Side-chain changes in a nanobody modeled against flavodoxin

The target is flavodoxin from the PVC group: MEKVHVVYGSTTGTTETIALRLANDFGTRAINIAGADVSAFDAEVLLLGSSTWGCGDLQDDWYGGLDLLGNLDLSGKKVAVFGCGDSVGFPDTFCDALAILADKAVERGAELIGRLPASAFPGVSSRCLQDGRLIGLALDELNEPGETDGRIATFEESVRKDAAL

The starting nanobody, numbered sequentially along its chain, is: QVQLVESGGGLVQAGGSLRLSCGASGTTLPIFGAGWYRQASGKQRELVASIASYGYTKYADSVKGRFTISRDNAKNTVYLQMNSLKPEDTAVYYCKAAFRDGDVQYPYWGQGTQVTVSS

Nothing here has been assayed, and all structures and effects on binding are model predictions.

The first mutant makes the change Gly102Phe in CDR3 of the starting design, which serves as the template. The glycine only grazes the target's Thr12. The predicted call is worse, and the mutant has no reliable bound pose. The loop may need glycine's flexibility or lack room for a ring.

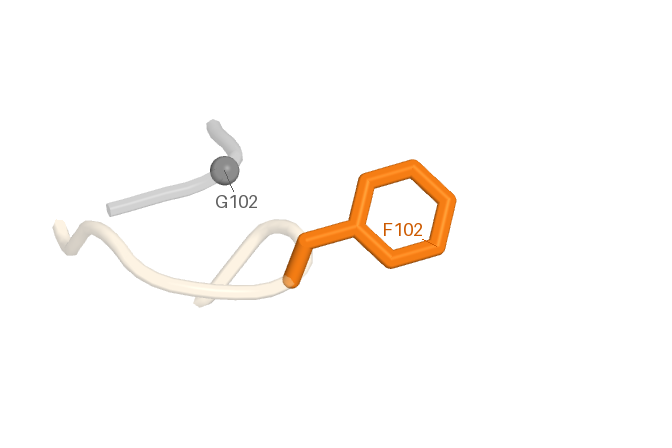
Gly102Phe, with no target residue near enough to draw; close-ups show old side chains in gray, new ones in orange and target residues in blue. Here and below, any dashes link polar atoms that lie close in one sampled model; the text goes by what most predictions agree on, which may be fewer bonds.

Gln105 in CDR3 hydrogen bonds to the backbone of target Thr52 and Gly54 and packs against Trp53 and Phe90. What is modeled in this case is Gln105Glu, and it appears to impair binding severely. No dependable pose emerges. Glutamate keeps the shape but cannot donate hydrogen bonds as the amide does, and its charge is probably costly between aromatic rings.

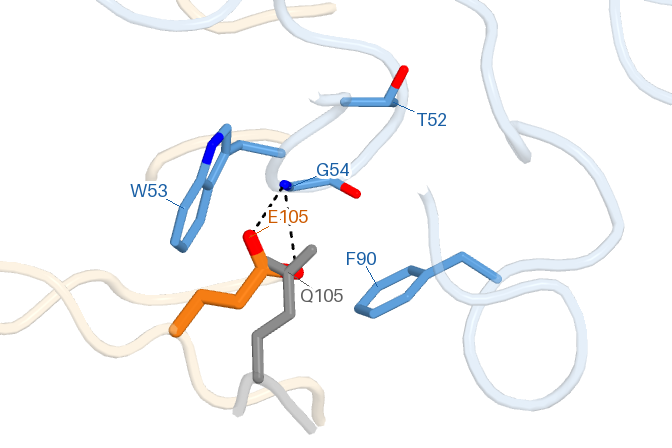
Gln105Glu with target Thr52, Trp53, Gly54 and Phe90.

Ser50Phe replaces a CDR2 serine that brushes the target's Cys55 and Asp57. This change is expected to weaken the complex greatly. The model cannot place the mutant with confidence, perhaps because a rigid, nonpolar ring fits badly against this polar stretch of loop.

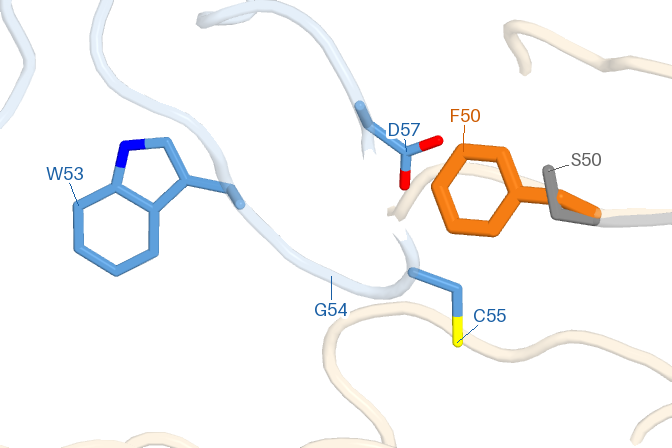
Ser50Phe laid onto the template's pose, with target Trp53, Gly54, Cys55 and Asp57.

The next mutant combines Tyr56Lys in CDR2 with Pro107Val in CDR3. The tyrosine rests on target Tyr63, and the proline on target Gly89 and Phe90. For the pair, the predicted call is far worse, with no trustworthy pose. Losing either ring could spoil the packing, and this mutant cannot apportion the blame.

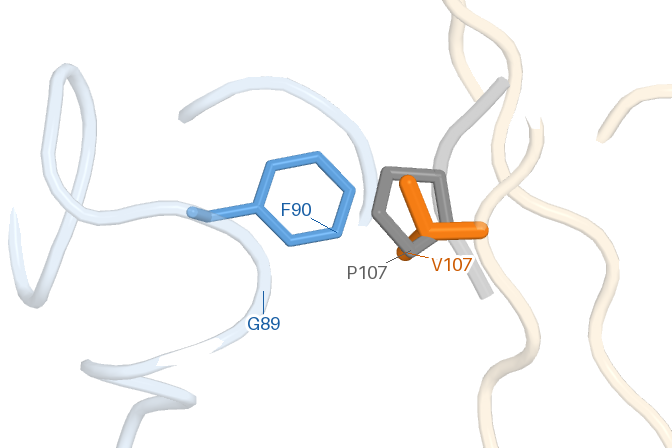
Pro107Val with target Gly89 and Phe90.

Phe32Leu in CDR1 comes with Ser53Asp in CDR2. The phenylalanine packs against the target's Trp53, while the serine barely reaches its Asp60. Modeled together, the changes appear to leave binding about the same. Leu32 still covers the tryptophan, and Asp53 brings a negative charge close to Asp60. Either both changes are tolerated or their effects cancel.

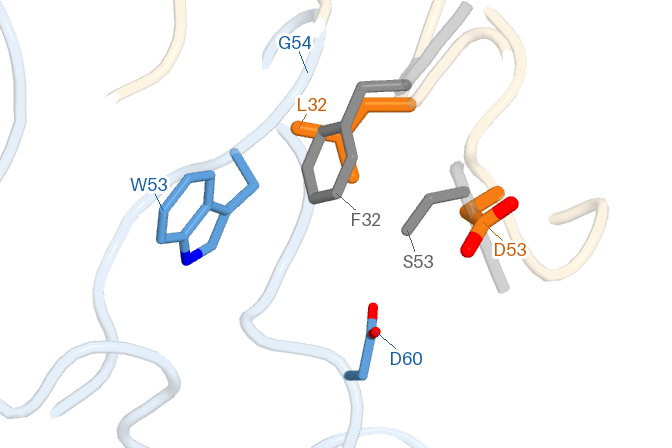
Phe32Leu and Ser53Asp with target Trp53, Gly54 and Asp60.

Tyr106Leu alters a CDR3 residue in marginal contact with target Phe90. The strength of the complex is expected to stay essentially unchanged. Leu106 makes no lasting contact, which suggests that this position is peripheral. Elsewhere, binder Tyr54 gains packing on target Tyr63, and binder Lys58 a hydrogen bond to the backbone of target Cys55, without a net benefit.

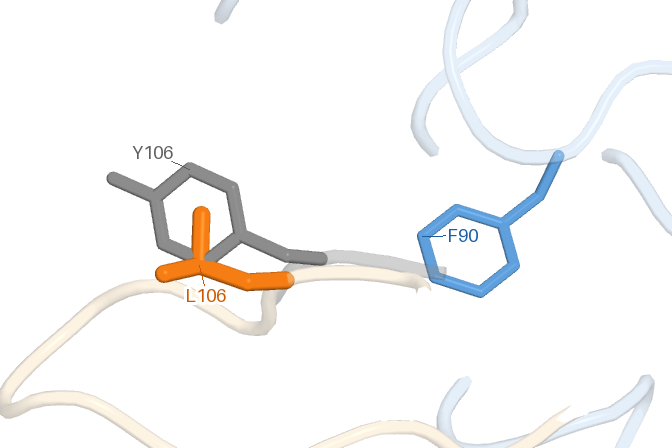
Tyr106Leu with target Phe90.

Pro107Thr changes only the proline that lies against the target's Gly89 and Phe90. The predicted call is far worse, and the pose is uncertain. A substitution here is thus damaging on its own, probably because proline both restrains CDR3 and offers a compact nonpolar surface to Phe90.

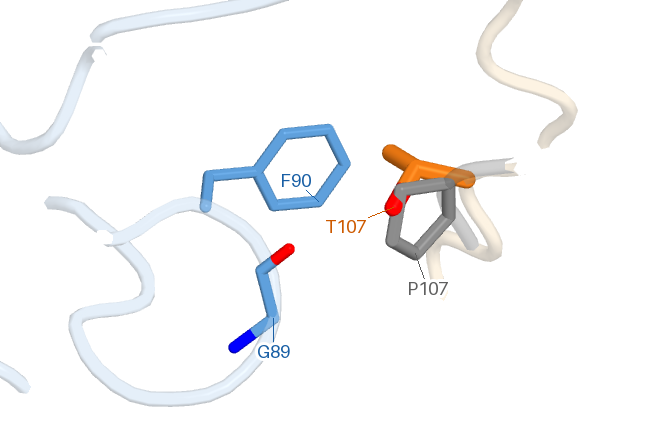
Pro107Thr laid onto the template's pose, with target Gly89 and Phe90.

Ser53Asn replaces the CDR2 serine at the fringe of target Asp60. In the model, it appears to enhance binding, and this mutant becomes the template. Asn53 also touches Asp60 only lightly, so the contacts do not explain the gain. A neutral amide could plausibly reach toward the carboxylate without the repulsion that aspartate would bring.

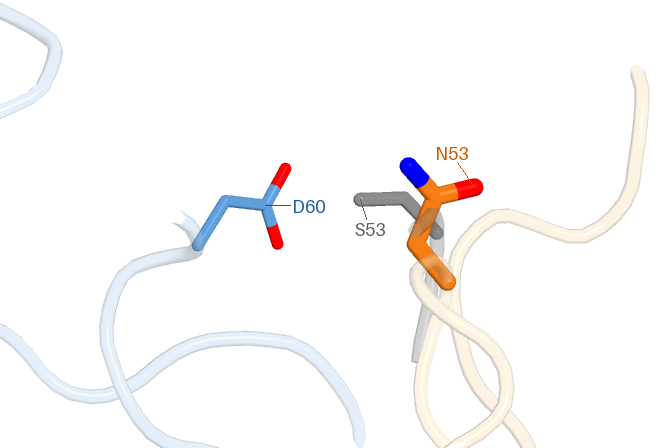
Ser53Asn with target Asp60.

Phe32Tyr and Ser50Lys are made together, at the ring lying on target Trp53 and the serine skirting target Cys55 and Asp57. The pair is expected to strengthen the complex, and both changes enter the template. Tyr32 keeps the packing on Trp53. Lys50 forms a salt bridge with Asp57 and hydrogen bonds to the backbone of Cys55 and Gly56, as suits a flexible chain with a positive tip.

Meanwhile, binder Lys58 loses its hydrogen bond to Gly56 and a salt bridge it has with Asp57 in the preceding template, and framework Tyr37 loses its hydrogen bond to target Asp92. Lys50 seems to take over the role of Lys58, although the gain cannot be assigned to either change alone.

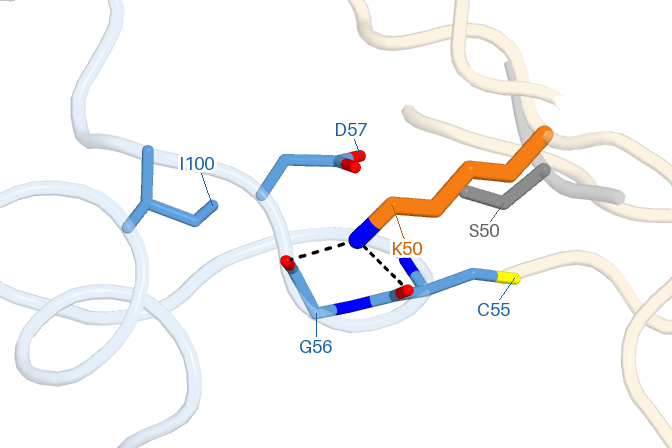
Ser50Lys with target Cys55, Gly56, Asp57 and Ile100.

Lys50Gln removes the charge from the residue now bonded to the target's Cys55, Gly56 and Asp57. The predicted call is far worse. Gln50 hydrogen bonds to Asp57, but the salt bridge and backbone bonds are gone. In this template, lysine's charge and reach appear to matter, and a neutral polar group is a poor substitute.

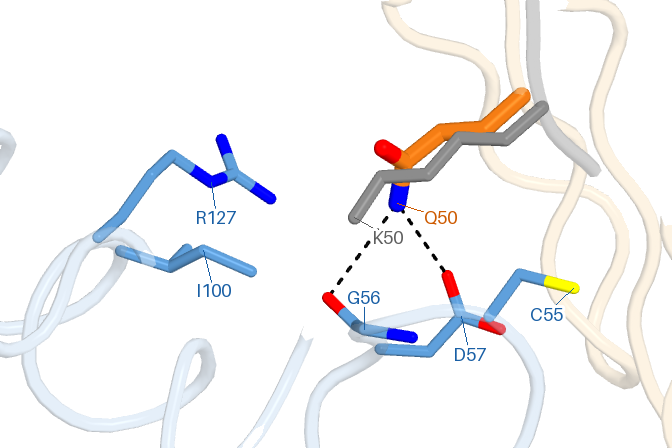
Lys50Gln with target Cys55, Gly56, Asp57, Ile100 and Arg127.

In the current template, binder Asn53 hydrogen bonds to target Asp60. What is modeled here is Asn53Tyr, and it appears to impair binding greatly. Tyr53 holds no stable contact with the target. Its hydroxyl probably sits too far from the backbone to replace the short amide.

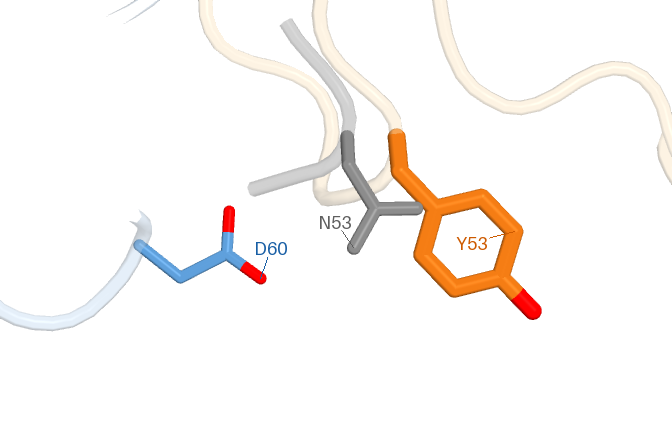
Asn53Tyr with target Asp60.

Tyr54Lys replaces a CDR2 ring that now packs against the target's Tyr63. The change is expected to strengthen the complex and is carried into the template. Lys54 lies against target Asp60 instead. No salt bridge is seen, but a positive charge near this acidic surface may be worth more than the aromatic contact.

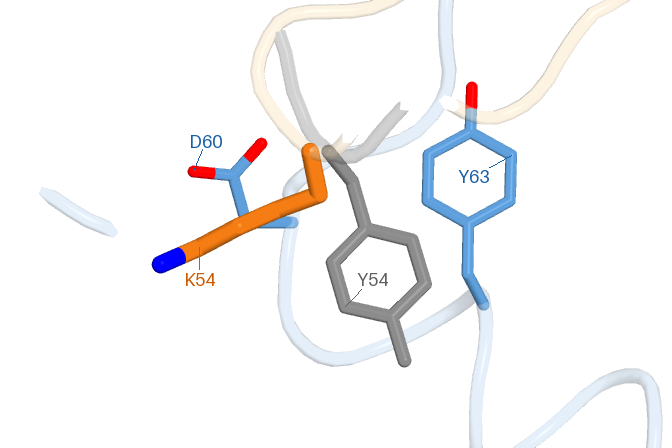
Tyr54Lys with target Asp60 and Tyr63.

Asp103Glu lengthens a CDR3 side chain that rests on target Thr12. The predicted call is no real difference, so the template keeps aspartate. Glu103 makes the same contact, suggesting that the exact length matters little.

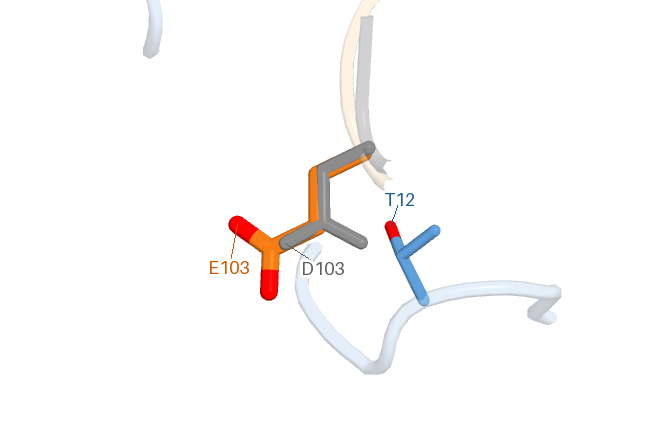
Asp103Glu with target Thr12.

Ala98Ile enlarges a CDR3 residue that sits against the target's Gly54 and Phe90. As modeled, it appears to impair binding. Ile98 keeps those contacts and also reaches target Cys55, so more contact need not mean a better fit. The branched side chain may crowd a space suited to a methyl group.

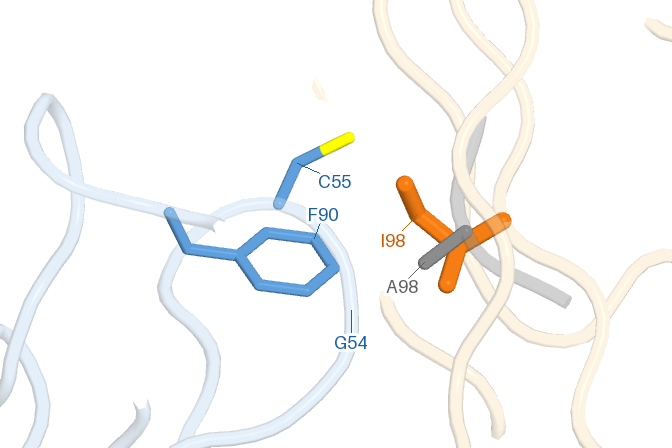
Ala98Ile with target Gly54, Cys55 and Phe90.

Asp103Ala removes the carboxylate from the residue on target Thr12. This is expected to leave the complex about as stable as before, and the template is retained. Ala103 still packs against the threonine, so the charge seems dispensable.

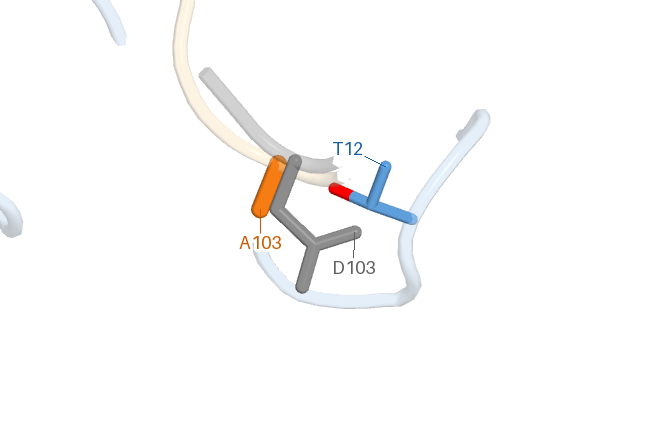
Asp103Ala with target Thr12.

Pro107Trp puts a large aromatic group in place of the proline, which in this template packs on target Phe90. The predicted call is far worse, and no convincing pose is found. Extra nonpolar surface apparently cannot replace proline's compact shape and constrained backbone.

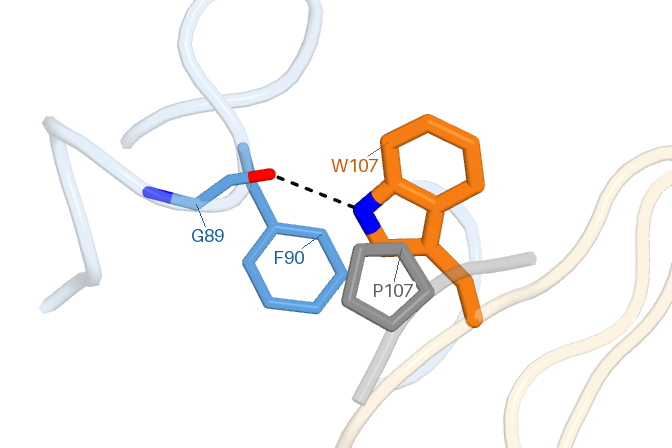
Pro107Trp with target Gly89 and Phe90.

Asp103Thr places a branched, neutral side chain where aspartate meets target Thr12. In the model, it appears to leave binding essentially unaffected and is not carried forward. Thr103 keeps the contact, as glutamate and alanine do, which points to a permissive edge of the interface.

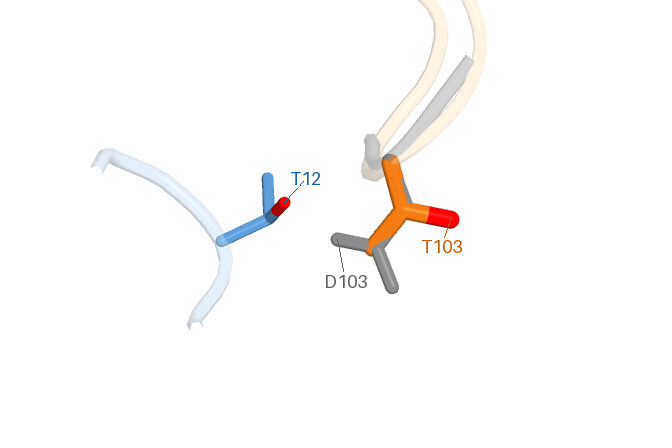
Asp103Thr with target Thr12.

The best design overall carries Phe32Tyr, Ser50Lys, Ser53Asn and Tyr54Lys. It is predicted to bind far better than the starting nanobody, and its interface is modeled with confidence.

Its sequence is: QVQLVESGGGLVQAGGSLRLSCGASGTTLPIYGAGWYRQASGKQRELVAKIANKGYTKYADSVKGRFTISRDNAKNTVYLQMNSLKPEDTAVYYCKAAFRDGDVQYPYWGQGTQVTVSS

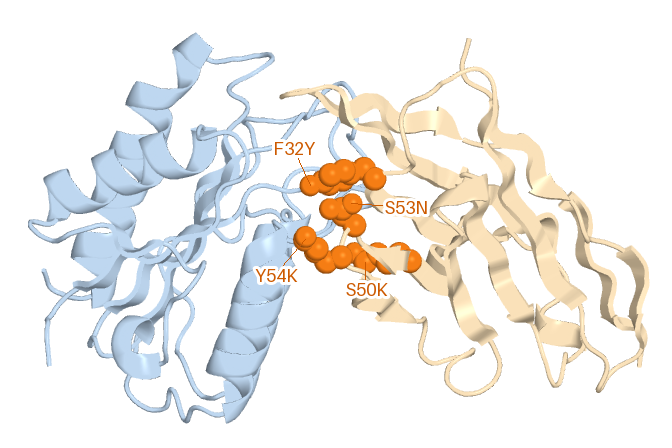
The whole final complex, with the target in pale blue, the binder in pale orange and the side chains that differ from the start as orange spheres.

Against this target, the predictions favor a close-fitting CDR3 on the surface formed by Trp53, Gly54 and Phe90. The binder does best with a neutral amide at Gln105 to bond with the target backbone, a small side chain at Ala98 and proline at 107, and glycine is preferred to phenylalanine at 102. Binder Tyr32 and Arg100 pack against target Trp53, binder Ala52 and Tyr56 meet target Tyr63, and binder Lys96 forms a salt bridge with target Asp92, although none of these is tested by a change of its own.

Around the target's acidic Asp57 and Asp60, the predictions favor positive charges and hydrogen bond donors in CDR2: lysine at 50, asparagine at 53 and lysine at 54. Binder position 103 accepts every replacement tried, and 106 tolerates leucine. The changes predicted to be best avoided are a negative charge at 105, replacement of Pro107, loss of the charge at Lys50, aromatic rings at 50, 53 or 102, and added bulk at 98.